Interviewer: How does a small helical binder grip a surface where tyrosine rings and exposed backbone lie between positively charged arginines? That is the problem at this site on a DNA-binding MarR family transcriptional regulator from Nonomuraea.

The target sequence is: METARLLTLAERQFTQRISTALTSVGGTVDQWRVLGLLADGQGHPMTQVAEHVILAAPTVTKIVDKLVSQGLVYRRVDDADRRRVLIYASARGKAALRRWETAVEGERARLEQEAGEDLAQLAEVLTRIVARLS

The starting minibinder, 67 residues long, is: GEREKARIARVMKPKLNRLDQQLYIAEQDLEWARRQRASDAPEDAADVKRLAREYREFKRIYEAFIQ

Co-folded model of the target and the binder:
């Protein structure tokens, strides 16, 4: 119980700091996570996008719709399998992601200065815990 | 022979697919830029021309090998 509460609080604080940084450059955390997956230049079906960002499909559809309206991603029906619709990053989307990554890295550097080595140790412990609980 | 044609098709098809996807994205970028009257439309148009040329040339070669 105490550990789960502390993880929730830490996650909310980290996400709020990242969200504030992203807002300053025109992005949201959800958009940043979606574009991060698409940065490999490959097409990804909506199910893979939803799995990556750990959100329900209707919520991911709204995020992707917003990204499409901004010209940051495109949908394409797969000619080889017309049951599939794939999501791709546009050139604008890749450029936006680079700007967003710069803002996020700046905030990570501030967090590291505030928390010192505790963040690195936490990441190591959490990696082991996630592996054991999966 | 038919076995050689099948091997060549397996090697070439992934590149043809990649060029097709790159051209599609470039065409969408150009359409977006024109609708928004963005200043990067000439660069997008140049990308489309270059990728269309690359796609057509590779497709012609590919189709000649598998016909």

Designer: Everything said here about binding comes from computed structures, so neither the poses nor the outcomes are measured. The binder's first helix lies across target strands carrying Y74, R76 and Y88, and the following loop approaches the target's R92. Each variant is made from, and compared with, the best design so far, called the template.

Interviewer: What does the mutation D20H do?

Designer: D20, in the binder's first helix, forms a salt bridge with target R76, although it also sits near the like charge of target D79. With histidine, computed binding goes down sharply. No reliable pose emerges, which suggests that the attraction to arginine outweighs any repulsion from the aspartate.

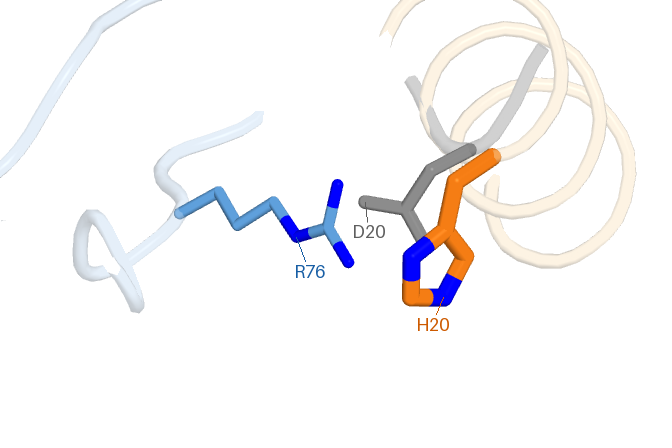
D20H is laid onto the template's pose beside target R76, with the old side chain gray, the new one orange and target residues blue. In every panel, a dashed line is a polar contact in that particular model; only those that persist from model to model count as bonds in the text.

Interviewer: Further along that helix, what about D29W?

Designer: D29 rests against target Y74, hydrogen-bonds to it through both side chain and backbone, and also bonds to the backbone of target A91. The calculation strongly disfavors tryptophan and cannot place the binder with confidence. A bulky ring probably cannot reproduce this compact polar network.

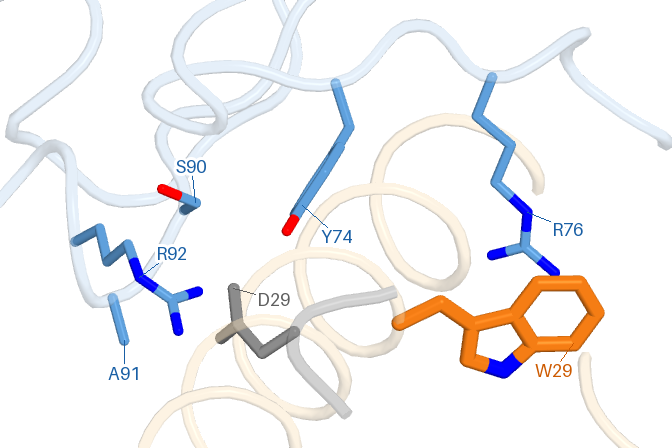
D29W is overlaid on the template's pose near target Y74, A91 and R92.

Interviewer: And A38G, in the binder's loop?

Designer: A38 only grazes target R92. The modelled interaction gets much weaker, with no dependable pose. So slight a contact doesn't explain this, though glycine may make the loop too flexible.

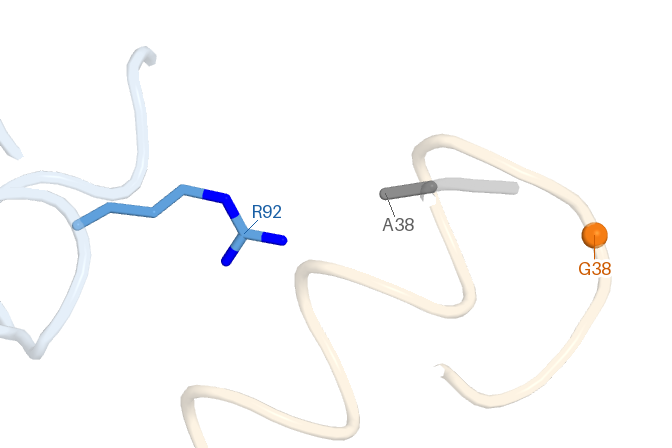
A38G is laid onto the template's pose beside target R92.

Interviewer: Binder W32, in the first helix, lies against target S69, Q70, G71 and R92. How does W32R fare?

Designer: It is predicted to destabilize the complex severely, leaving the binder's position uncertain. Losing the broad ring likely matters, and a positive charge near target R92 may add to the cost.

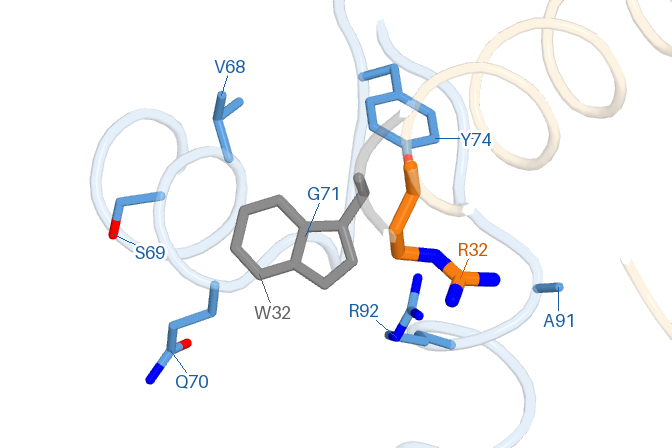
W32R is superimposed on the template's pose by target S69, Q70, G71 and R92.

Interviewer: What if that same patch meets histidine, in W32H?

Designer: Computed binding again falls steeply, without a convincing pose. Histidine is aromatic, but presumably too small and polar to cover the surface as tryptophan does.

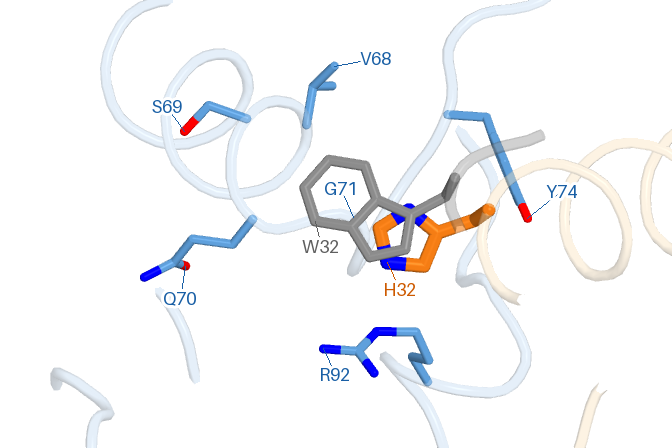
W32H appears with target S69, Q70, G71 and R92.

Interviewer: What happens with Y24F?

Designer: Y24, in the binder's first helix, leans on target R76 and hydrogen-bonds to the backbone of target R75. The modelled interaction gets stronger, and this variant becomes the template. F24 contacts target Y74, R76 and Y88, while binder Q21 loses its hydrogen bond to that Y88. Without the hydroxyl, the ring may settle among these side chains well enough to repay the lost bonds.

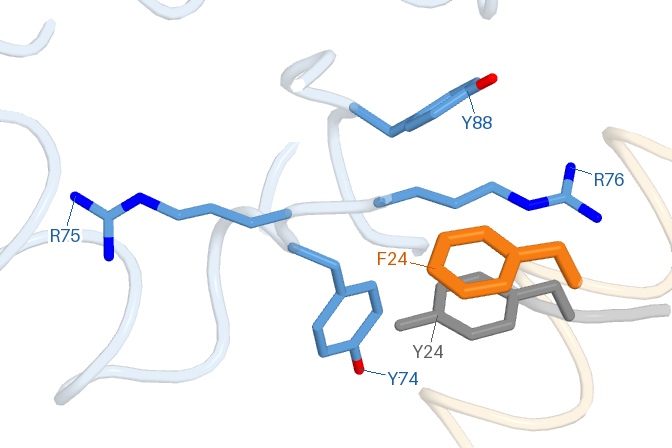
Y24F is shown among target Y74, R75, R76 and Y88.

Interviewer: In this template, binder D29 adds a salt bridge with target R92 to its bonds with target Y74 and A91. What does D29R do?

Designer: It is heavily disfavored by the calculation, and no trustworthy pose results. Arginine reverses the charge and is probably too long for the hydrogen bonds that aspartate makes.

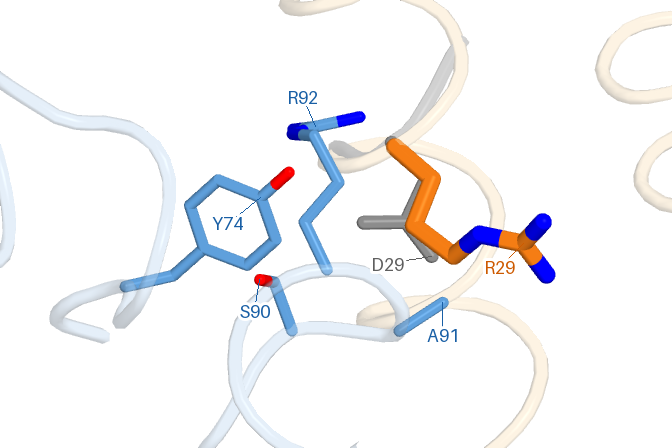
D29R is overlaid on the template's pose near target Y74, A91 and R92.

Interviewer: What about D44F, in the binder's second helix?

Designer: D44 has no consistent contact with the target. Computed binding goes up with phenylalanine, so F44 joins F24 in the template. The new ring rests on target A91, and binder D29 now packs there too. The likely benefit is extra nonpolar contact beside the existing hydrogen bonds.

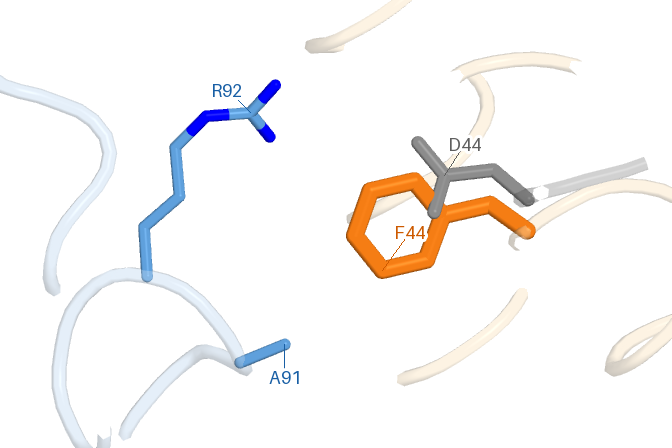
D44F appears beside target A91 and R92.

Interviewer: Binder F24 sits against target Y74, R76 and Y88. How does F24Q compare?

Designer: The modelled interaction becomes far weaker, and the binder has no well-defined placement. A flexible amide is probably a poor substitute for a flat, nonpolar ring among those side chains.

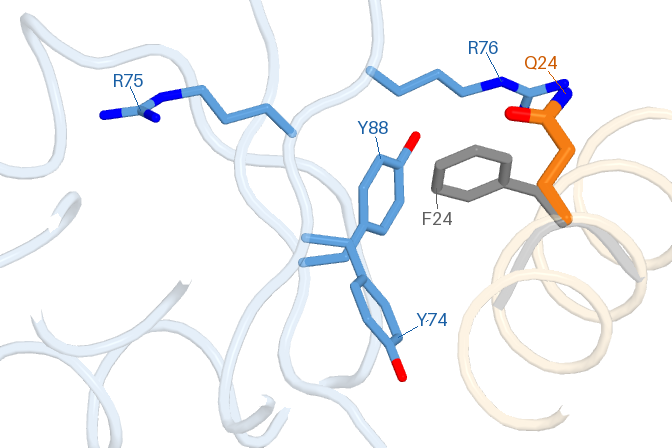
F24Q is laid onto the template's pose among target Y74, R76 and Y88.

Interviewer: And D29N, where the binder's aspartate both packs against and hydrogen-bonds to target Y74 and A91?

Designer: The prediction is a greatly destabilized complex, with no reliable pose. Asparagine is nearly the same size, so the network seems to need the carboxylate itself, for its charge or its two accepting oxygens.

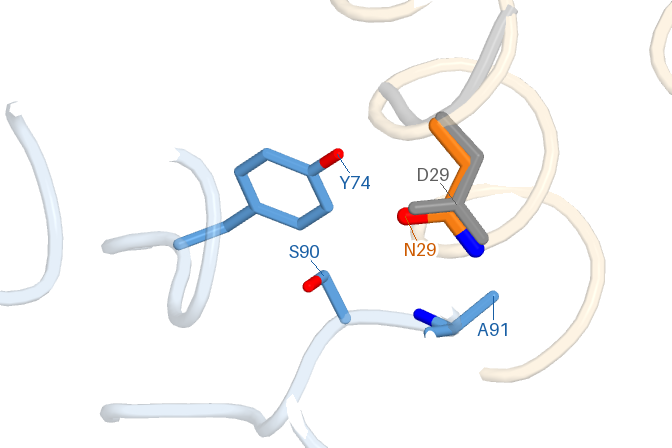
D29N is superimposed on the template's pose by target Y74, S90 and A91.

Interviewer: How does D29E do with those same partners?

Designer: Computed binding drops a long way, and the pose is uncertain. Glutamate keeps the charge but adds a methylene group, which suggests that reach matters as well.

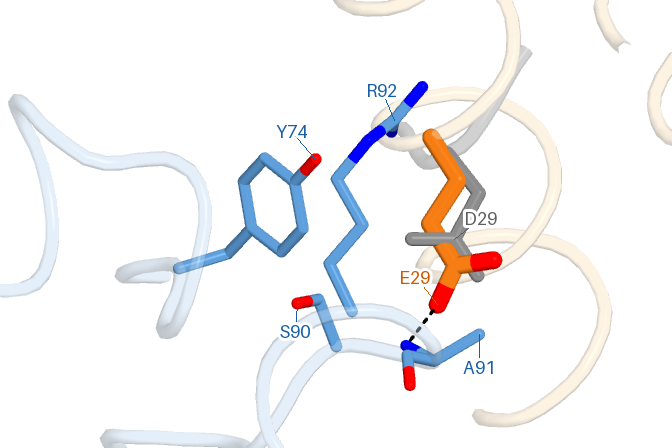
D29E is shown with target Y74, S90, A91 and R92.

Interviewer: Binder W32 now covers target Q70, G71 and R92. What comes of W32E?

Designer: The calculation disfavors it by a wide margin and gives no credible arrangement. Glutamate could in principle pair with the arginine, but like the other replacements here it lacks the large ring that seems to count.

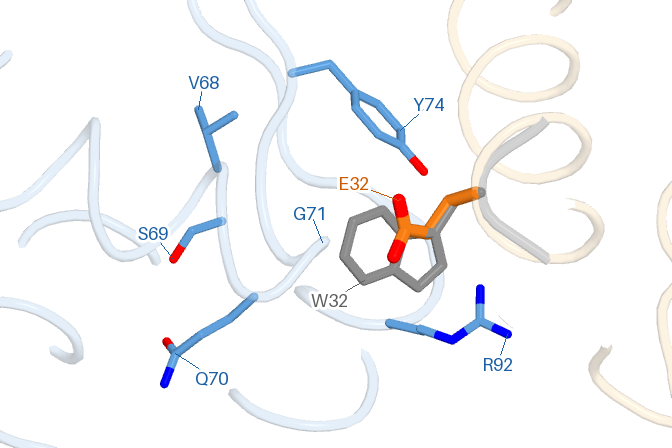
W32E is overlaid on the template's pose near target Q70, G71 and R92.

Interviewer: What about Q21S, in the first helix?

Designer: Binder Q21 touches target Y88, with no hydrogen bond in this template. Serine is predicted to stabilize the complex and is carried forward with F24 and F44. It touches the same tyrosine, so the contacts don't explain the gain. Perhaps a short side chain gives up less freedom on binding.

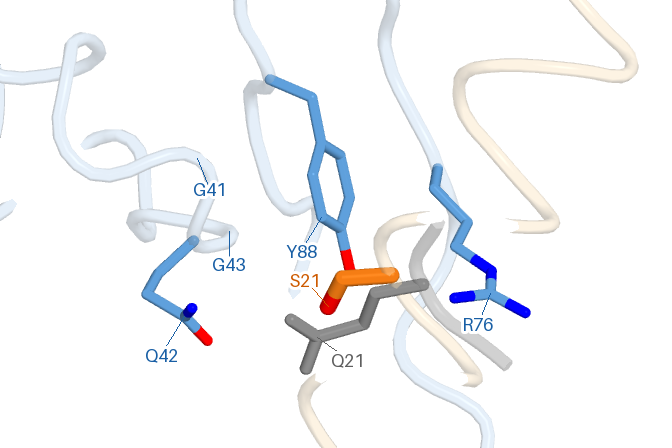
Q21S appears with target G41, Q42, R76 and Y88.

Interviewer: One helical turn along, binder I25 also rests on target Y88. What does I25Q do?

Designer: It makes the modelled interaction much weaker, and no pose can be trusted. Glutamine probably brings too much polarity and flexibility to a place that suits a compact hydrocarbon.

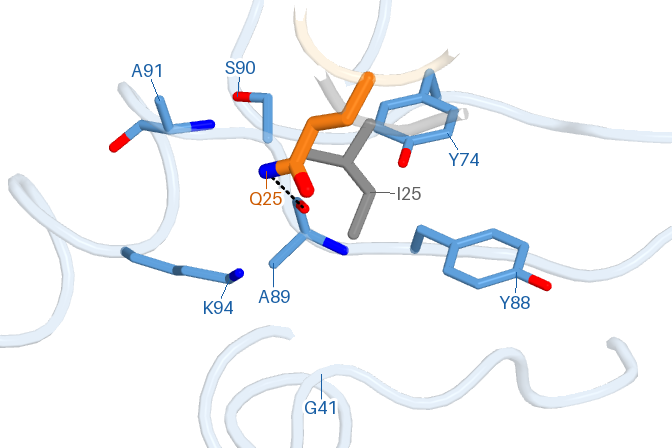
I25Q is shown among target Y74, Y88, A89 and A91.

Interviewer: And I25M, against that same tyrosine?

Designer: Computed binding goes down substantially here too. M25 still reaches target Y88, while binder D20 now sits near the like charge of target D79. That hints at a shifted fit, and isoleucine's branched shape may matter beyond its being nonpolar.

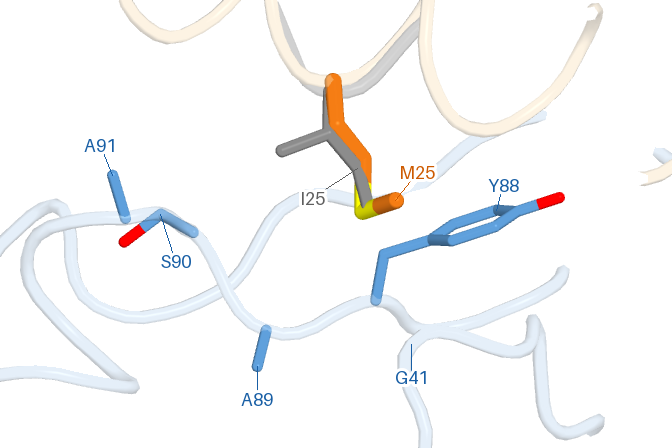
I25M appears near target G41, Y88, A89 and A91.

Interviewer: In the binder's loop, D40 forms a salt bridge with target R92. What happens with D40A?

Designer: Alanine is strongly disfavored by the calculation. The binder adopts a different pose, with A40 against target R82. The salt bridge plausibly helps set the binder's orientation.

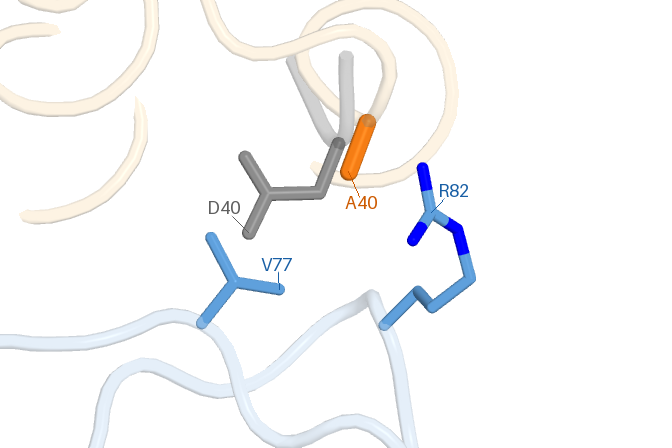
D40A is shown near target V77 and R82, with the old binder laid onto the new pose.

Interviewer: Binder S21 contacts target Y88. How does S21Y fare?

Designer: The modelled interaction gets weaker, so serine stays. Y21 keeps that contact and adds target G41 and Q42. More contact need not mean a better fit, and since serine also outdoes glutamine, this position may prefer something small.

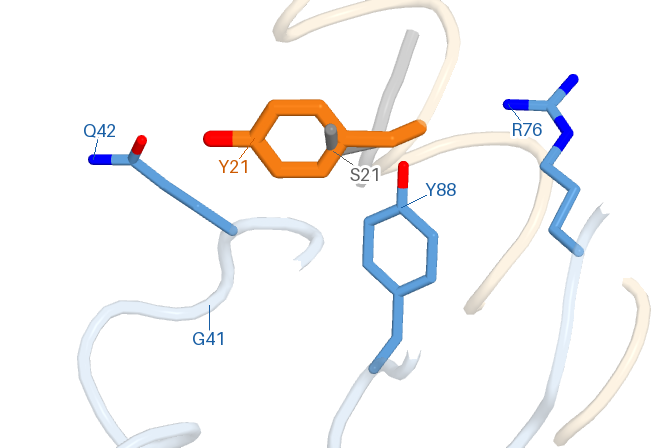
S21Y is shown with target G41, Q42, R76 and Y88.

Interviewer: What does D29E do now that the template carries S21?

Designer: Binder D29 still packs against and bonds to target Y74 and A91. Once more, glutamate is predicted to destabilize the complex greatly, with no clear pose. Its extra length appears no easier to accommodate in this background.

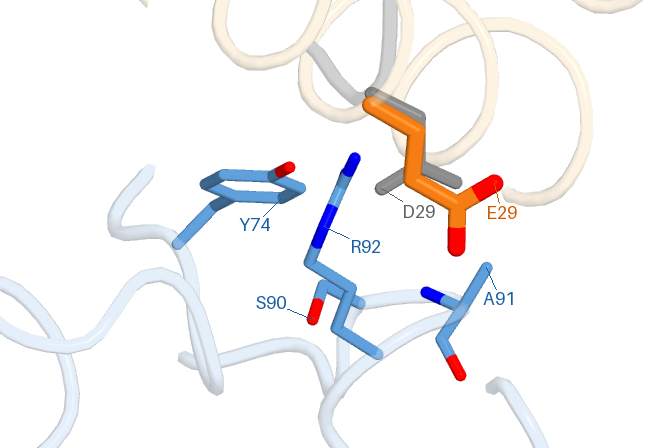
D29E is laid onto the template's pose beside target Y74, S90, A91 and R92.

Interviewer: And A33W, in the first helix?

Designer: Binder A33 just brushes target R92. Computed binding falls sharply. W33 lies against that arginine, but binder D40 loses its salt bridge to it, and binder F44 loses contact with target A91. The large ring seems to displace more useful interactions than it supplies.

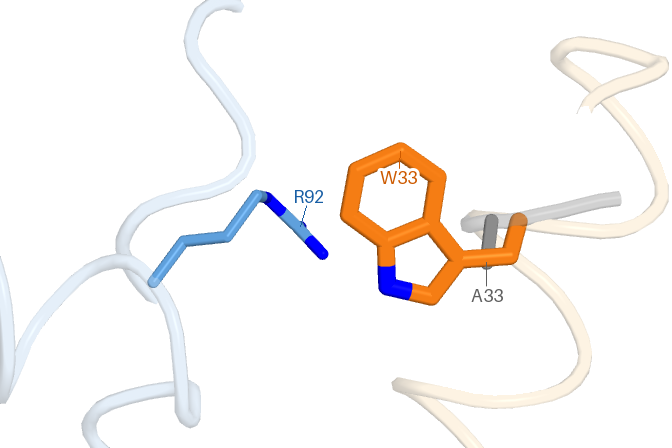
A33W appears beside target R92.

Interviewer: Which design comes out best overall?

Designer: The one carrying Q21S/Y24F/D44F. Its modelled interaction is far stronger than that of the starting design, and its interface is predicted with confidence.

Its sequence is: GEREKARIARVMKPKLNRLDSQLFIAEQDLEWARRQRASDAPEFAADVKRLAREYREFKRIYEAFIQ

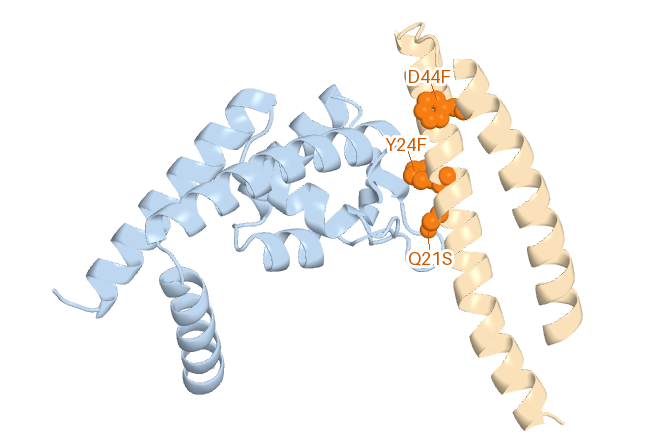
The whole final complex shows the target in pale blue and the binder in pale orange, with side chains that differ from the start as orange spheres.

Interviewer: So what does this target want from a binder?

Designer: The predictions favor closely fitted nonpolar contacts held in place by aspartates. On the binder, D20 pairs with target R76 and D40 with target R92. Binder D29 hydrogen-bonds to target Y74 and the A91 backbone, and appears to need both its charge and its short reach. Binder Q28 also contacts that tyrosine, though no variant tests it.

For packing, they favor phenylalanine at binder position 24 among target Y74, R76 and Y88, with isoleucine at 25 and a small serine at 21 against the target's Y88. Tryptophan suits binder position 32, over target Q70, G71 and R92, and phenylalanine at 44 extends the interface onto target A91.

The calculations argue against replacing those three aspartates, putting polar side chains at binder positions 24, 25 or 32, adding large rings at 21 or 33, or placing glycine at 38. Even mild exchanges, such as glutamate for aspartate at 29 or methionine for isoleucine at 25, are strongly disfavored, so shape appears to matter here as well as chemical class.